# Mutational analysis of a nanobody designed against a molybdopterin synthase sulfur carrier subunit

The target was an Actinomycetota molybdopterin synthase sulfur carrier subunit, or possibly one domain of it: MAKALVRLPVGIAGPEGPARLECEGRTVGDALAACVAGQPRLRTRIFREDGSVWVGIFVNGHNIRQGGGLDTPLRDGDEIRLLPPIAGG

The starting binder was a nanobody of 125 residues: QVQLVETGGGLVQTGGSLRLSCKASGRTDSLRVSGWFRQAPGKERDFVAKILLRIGISTYADSVKGRFTISRDNASNMVYLLMNNLKPEDTAVYYCAASLSYKEGLYEESDYDYWGQGTQVTVSS

Structure prediction before any mutation:
Amino acid sequence: MAKALVRLPVGIAGPEGPARLECEGRTVGDALAACVAGQPRLRTRIFREDGSVWVGIFVNGHNIRQGGGLDTPLRDGDEIRLLPPIAGG
Amino acid sequence: QVQLVETGGGLVQTGGSLRLSCKASGRTDSLRVSGWFRQAPGKERDFVAKILLRIGISTYADSVKGRFTISRDNASNMVYLLMNNLKPEDTAVYYCAASLSYKEGLYEESDYDYWGQGTQVTVSS
């Protein structure tokens, strides 16, 4: 299990939600699951009903879609940044 | 490395209820998603429901939404399918499936890594 720092913009966390959370997991998906367990309102802001994600996800500056997705392994101290979906692209 | 065993199938009357269980054994900490599929005679194996084991999000085929509930107990490595208001159309062999990965979709047989041998559910008129 790795402790990762998850950074949440206001568009995901909401105006009164946390901008940062420490969440444990072996992978990005596991860490986000831990974040959601502690902050249940984030579940539908991060995950679609089918378990895929609405959001862009970067680990240490690298977009996880270019690699292992939610299965991307984590190390202690990794930073996970969530970005709102980009409209129009 | 992972074995899945379904139990709880049987014969039930229309309108009745049945609960299927799927016990996972082996390296179960590697599992990320579990699901249920069913195969009626002469048909392909069809998606019924899935649950993201660590997140708890559940997804259902339209034909069972509102009648079936998938749930899990991670401490016991169990996944359940509670089937209410059963109809003759629900008659099939039901299969438990599991995936090592959070990949997108997970609605197709080919998306899952491990399978049980199946349990028969028969719904009589």

Every structure here was modeled, so each effect on binding is a prediction and not a measurement. Residues are numbered sequentially along each chain, without an antibody numbering scheme.

The site on the target comprised the helical residues Gly29, Asp30, Ala33, Val36 and Arg43, together with loop residues Arg26, Thr27, Phe47 to Gly51, Leu70 and Asp71. All three of the binder's complementarity-determining regions (CDRs) reached it. Arg32 of CDR1 paired with target Asp30, CDR2 extended from Asp30 to the Phe47–Gly51 loop, and CDR3 met Gly29, Asp30, Leu70 and Asp71. Each mutant was built on, and compared with, the best design so far, termed the current lead.

## 1. G56I

Binder Gly56, in CDR2, had no steady contact with the target. The G56I variant was predicted to keep roughly the same affinity. The isoleucine only grazed target Arg43, probably burying too little surface to matter, and the starting design remained the current lead.

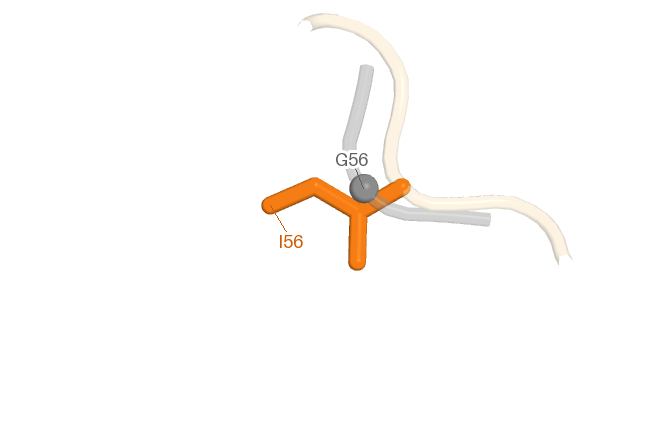
G56I, with no target residue near enough to draw; in all close-ups the old side chain is gray, the new one orange and target residues blue. These views use one predicted model apiece and draw its polar contacts as dashes; the text goes by what most predictions agree on, which may be fewer bonds.

## 2. S30G

Binder Ser30, in CDR1, made no lasting contact with the target. In the models, S30G appeared to boost binding. Gly30 made no such contact either, so the contacts did not explain the gain, although glycine's backbone freedom may have helped the loop settle. This mutant became the current lead.

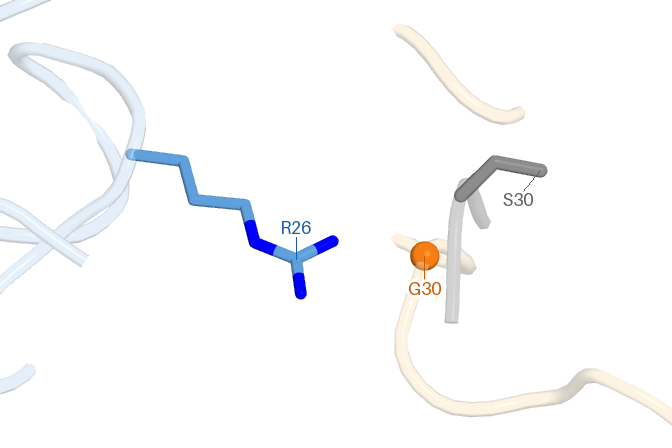
S30G beside target Arg26.

## 3. S58N+S101W

Binder Ser58, in CDR2, brushed target Glu49, while Ser101, in CDR3, hydrogen-bonded to target Asp71. The double mutant was predicted to bind less strongly than the current lead and was set aside.

Asn58 remained peripheral, and Trp101 rested against Asp71 without the serine's hydrogen bond. Binder Tyr102 gained a hydrogen bond to the backbone of target Asp30, and the backbone of binder Lys103 gained one to Asp71. These additions left the loss unexplained, and neither mutation could be singled out.

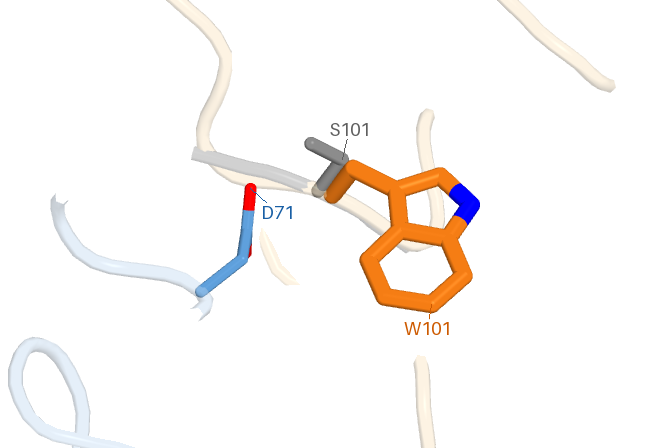
S101W beside target Asp71.

## 4. L52N

Binder Leu52, in CDR2, lay against target Gly51. Our model estimated that L52N diminished binding, and it was not retained. Asn52 had no stable contact, and binder Ile55 lost its packing against target Arg43, although binder Glu104 now met target Ser52. Glycine leaves its backbone exposed for a neighbor to cover, which a short polar side chain probably did less well than leucine.

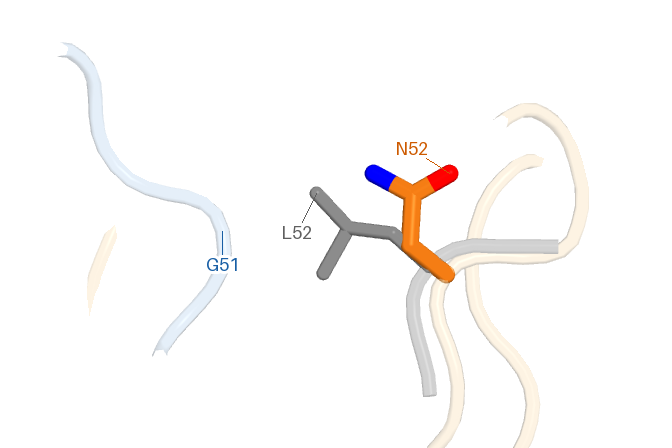
L52N beside target Gly51.

## 5. R54G+S58T

Binder Arg54, in CDR2, packed against target Asp30 and formed a salt bridge with it, while Ser58 lightly touched target Glu49. The R54G+S58T variant was predicted to lose affinity and was discarded.

Gly54 merely skimmed target Ala33, Thr58 stayed marginal, and the backbone of binder Gly56 gained a hydrogen bond to target Arg43. The missing salt bridge was a plausible cause, but a contribution from S58T could not be excluded.

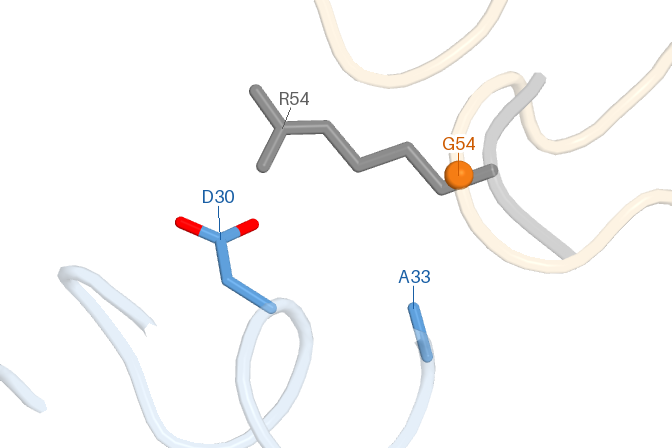
R54G with target Asp30 and Ala33.

## 6. L52Y+S101P

This mutant replaced both the leucine covering target Gly51 and the serine bonded to target Asp71. In the predictions, L52Y+S101P appeared to compromise binding severely, and the current lead stood.

The complex could not be modeled reliably, so no new contacts could be assigned. Proline may have distorted CDR3 beside binder Tyr102, or the tyrosine at position 52 may have fitted poorly; the pair did not separate these possibilities.

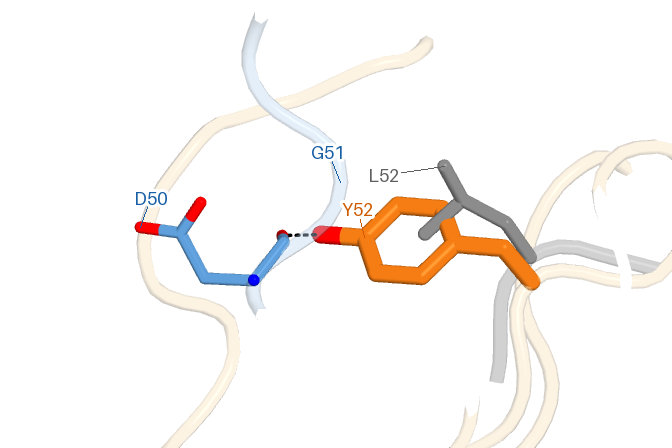
L52Y with target Asp50 and Gly51.

## 7. Y102G

Binder Tyr102, in CDR3, packed against target Gly29 and Leu70, hydrogen-bonded to Asp30, and bonded through its own backbone to Asp71. The Y102G mutant was computed to bind far less strongly than the current lead and was dropped. No trustworthy binding arrangement emerged. Removing both ring and hydroxyl presumably deprived CDR3 of its anchor between the target's helix and the Leu70 loop.

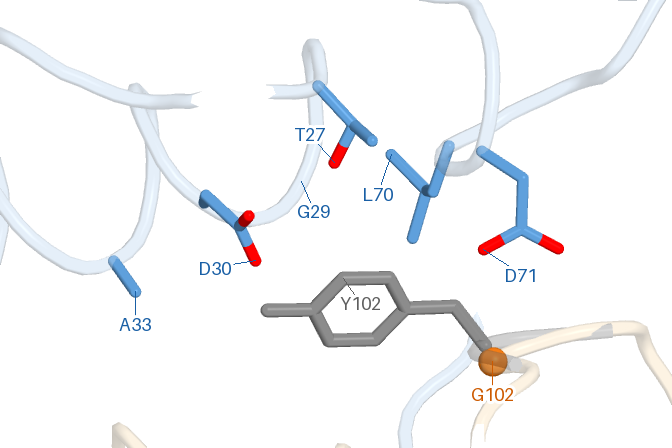
Y102G laid onto the earlier design's pose, with target Thr27, Gly29, Asp30, Ala33, Leu70 and Asp71.

## 8. Y102F

Y102F removed only the hydroxyl from the same tyrosine, which bridged target Gly29, Asp30, Leu70 and Asp71. Our model estimated that the mutation weakened binding, so tyrosine was kept.

Phe102 preserved the packing against Gly29 and Leu70 and the backbone bond to Asp71. However, the hydrogen bond to Asp30 disappeared, as did binder Arg54's salt bridge to that residue. The ring thus seemed sufficient to hold the pose, while the hydroxyl may have organized the polar contacts around Asp30.

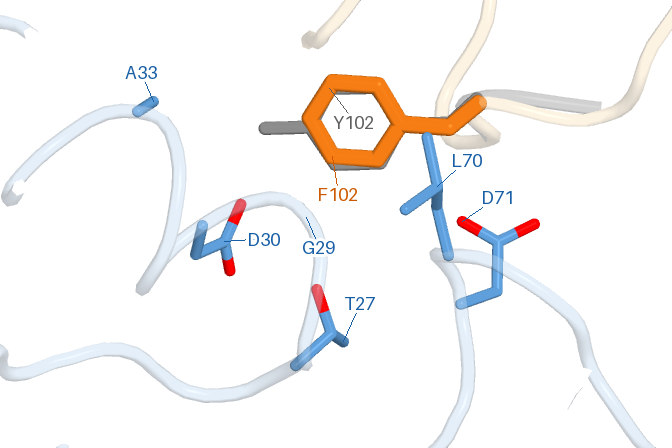
Y102F among target Thr27, Gly29, Asp30, Ala33, Leu70 and Asp71.

## 9. S101Q

Here binder Ser101, the hydrogen-bond partner of target Asp71, was changed alone. The S101Q variant was predicted to retain about the same affinity, leaving the current lead in place.

Gln101 leaned on Asp71 without that bond, while binder Tyr102 and Lys103 gained the same hydrogen bonds as with S58N+S101W. Gains and losses may have balanced, suggesting that the serine's bond was replaceable.

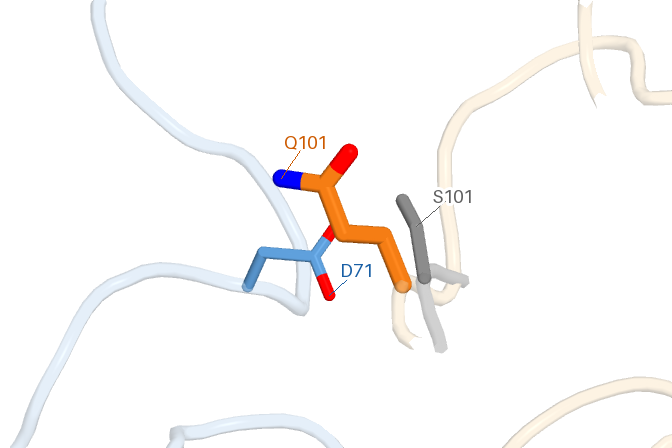
S101Q beside target Asp71.

## 10. I57F

Binder Ile57, in CDR2, nestled against target Arg43, Phe47 and Glu49. According to the modeling, I57F appeared to impair binding greatly, and it was not adopted. The mutant yielded no credible pose. A rigid aromatic ring was probably too large, or the wrong shape, for a space that suited branched isoleucine.

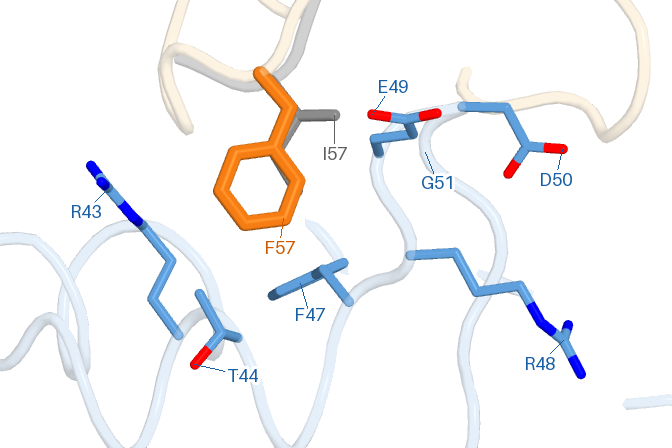
I57F with target Arg43, Thr44 and Phe47 to Gly51.

## 11. R54N

This mutation replaced binder Arg54, the salt-bridge partner of target Asp30, with a shorter, neutral residue. The mutant was expected to bind less strongly than the current lead, and arginine was kept.

Asn54 hydrogen-bonded to Asp30, and binder Arg32 gained packing against it. These contacts apparently could not replace a long, positively charged side chain, in keeping with the R54G+S58T result.

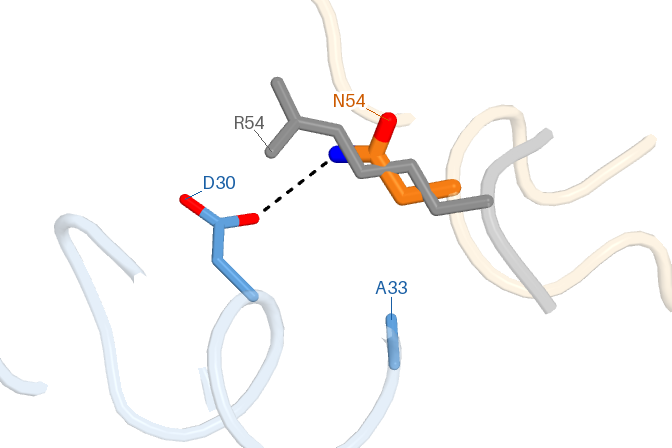
R54N with target Asp30 and Ala33.

## 12. G56T

In the current lead, binder Gly56 made only glancing contact with target Arg43. Our model estimated that G56T reduced binding, and it was not carried forward. Thr56 nevertheless formed a backbone hydrogen bond to Arg43. The contacts did not account for the loss, and because isoleucine had been tolerated here, size or branching alone was an unlikely cause.

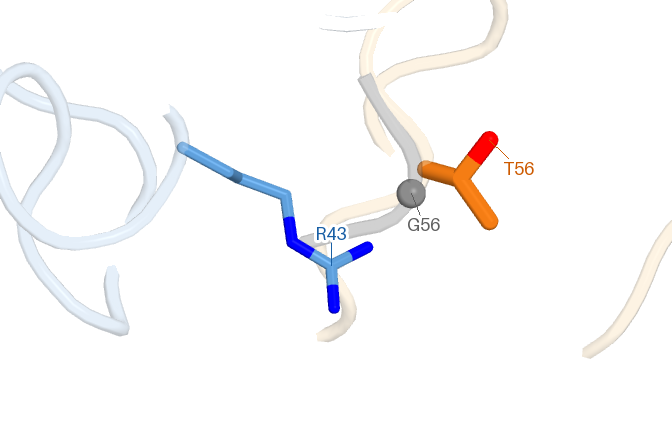
G56T beside target Arg43.

## 13. R54K+S101H

The binder residues replaced were Arg54, paired with target Asp30, and Ser101, bonded to target Asp71. The R54K+S101H variant was predicted to gain affinity and became the current lead.

Lys54 maintained both the packing and the salt bridge at Asp30. His101 lay against Asp71, and binder Tyr102 and Lys103 gained hydrogen bonds to the Asp30 backbone and to Asp71, respectively. Since those bonds had also arisen with glutamine and tryptophan at position 101 without a predicted benefit, they were not a sufficient explanation. Neither mutation could be credited individually.

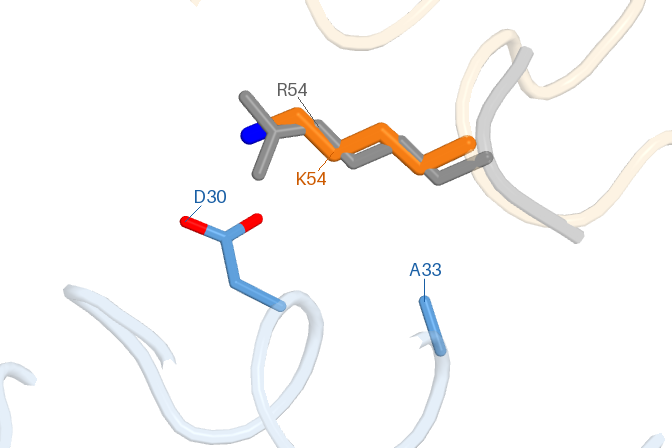
R54K with target Asp30 and Ala33.

## 14. L52F

Binder Leu52 still rested on target Gly51. In the models, L52F appeared to strengthen binding, and the mutant became the current lead.

Phe52 covered target Asp50 as well as Gly51, its flat ring probably burying more of the loop than leucine had. This agreed with the predicted loss for asparagine. It also suggested that an aromatic ring was not itself the problem in L52Y+S101P, leaving the hydroxyl or the proline as likelier causes.

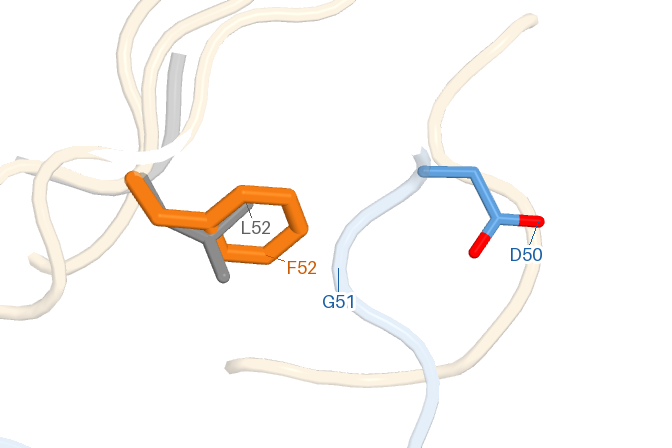
L52F with target Asp50 and Gly51.

## 15. Y102L

Binder Tyr102 now packed against target Gly29, Leu70 and Asp71, hydrogen-bonded to the side chain and backbone of Asp30, and kept its backbone bond to Asp71. The Y102L mutant was predicted to bind far less strongly than the current lead and was discarded.

As with glycine, no dependable pose was obtained. Because phenylalanine had preserved the pose, this position seemed to need an aromatic ring and not merely a hydrophobic side chain.

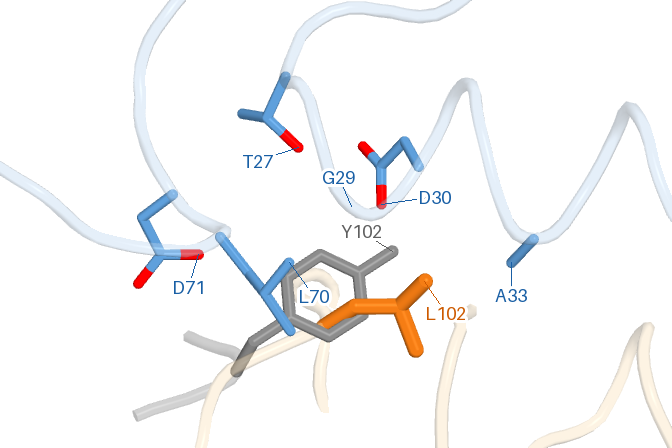
Y102L among target Thr27, Gly29, Asp30, Ala33, Leu70 and Asp71.

## 16. S58T+K103A

Binder Ser58 and Lys103 made only light contact with target Glu49 and Asp71, respectively. Our model estimated that S58T+K103A diminished binding, so the current lead was unchanged.

Thr58 remained marginal and the Ala103 backbone hydrogen-bonded to Asp71, but binder Lys50 lost its bond to the backbone of target Asp50. That loss, or the removal of a positive charge near Asp71, may have contributed. The two mutations' effects could not be separated.

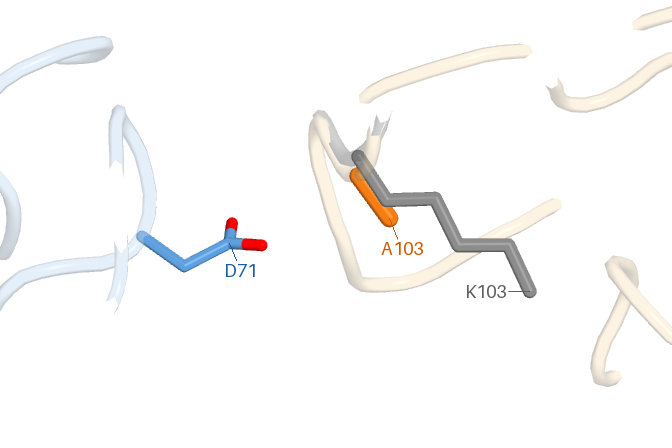
K103A beside target Asp71.

## The resulting design and the target's preferences

The best design carried S30G+L52F+R54K+S101H: QVQLVETGGGLVQTGGSLRLSCKASGRTDGLRVSGWFRQAPGKERDFVAKIFLKIGISTYADSVKGRFTISRDNASNMVYLLMNNLKPEDTAVYYCAASLHYKEGLYEESDYDYWGQGTQVTVSS

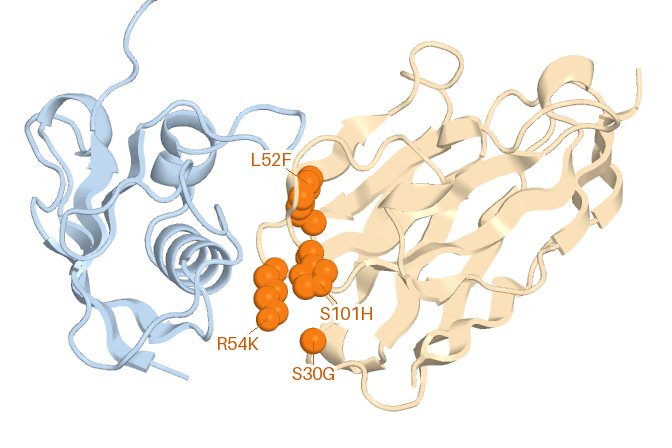
The whole final complex, with the target pale blue, the binder pale orange and side chains that differ from the start as orange spheres.

This design was predicted to bind far better than the starting nanobody, although its modeled interface was only moderately confident.

The predictions favored tyrosine at binder position 102, with its ring against target Gly29 and Leu70 and its hydroxyl at Asp30. They also favored a long, positive side chain at position 54, which joined binder Arg32 in pairing with Asp30. In CDR2, the preferred nonpolar surface consisted of Phe52 over target Asp50 and Gly51, and Ile57 against Arg43, Phe47 and Glu49. Glycine was favored at binder position 30 for unclear reasons, and histidine at 101 only in combination with Lys54.

Several other binder residues supported the final interface but were never varied. Ile55 packed against target Ala33, Arg43 and Phe47, Lys50 and Thr59 bonded to the backbone of Asp50 and Glu49, and Asp29 formed a salt bridge with Arg26.

The predictions argued most strongly against a nonaromatic residue at binder position 102, phenylalanine at 57, and the L52Y+S101P combination. They also disfavored losing the hydroxyl at 102 or the charge at 54, and placing asparagine at 52 or threonine at 56. Every mutant altered at position 58 fared worse, though always with a second mutation present. Overall, the models favored preserving the aromatic anchor and the charge pairing at target Asp30 while covering more of the Asp50–Gly51 loop.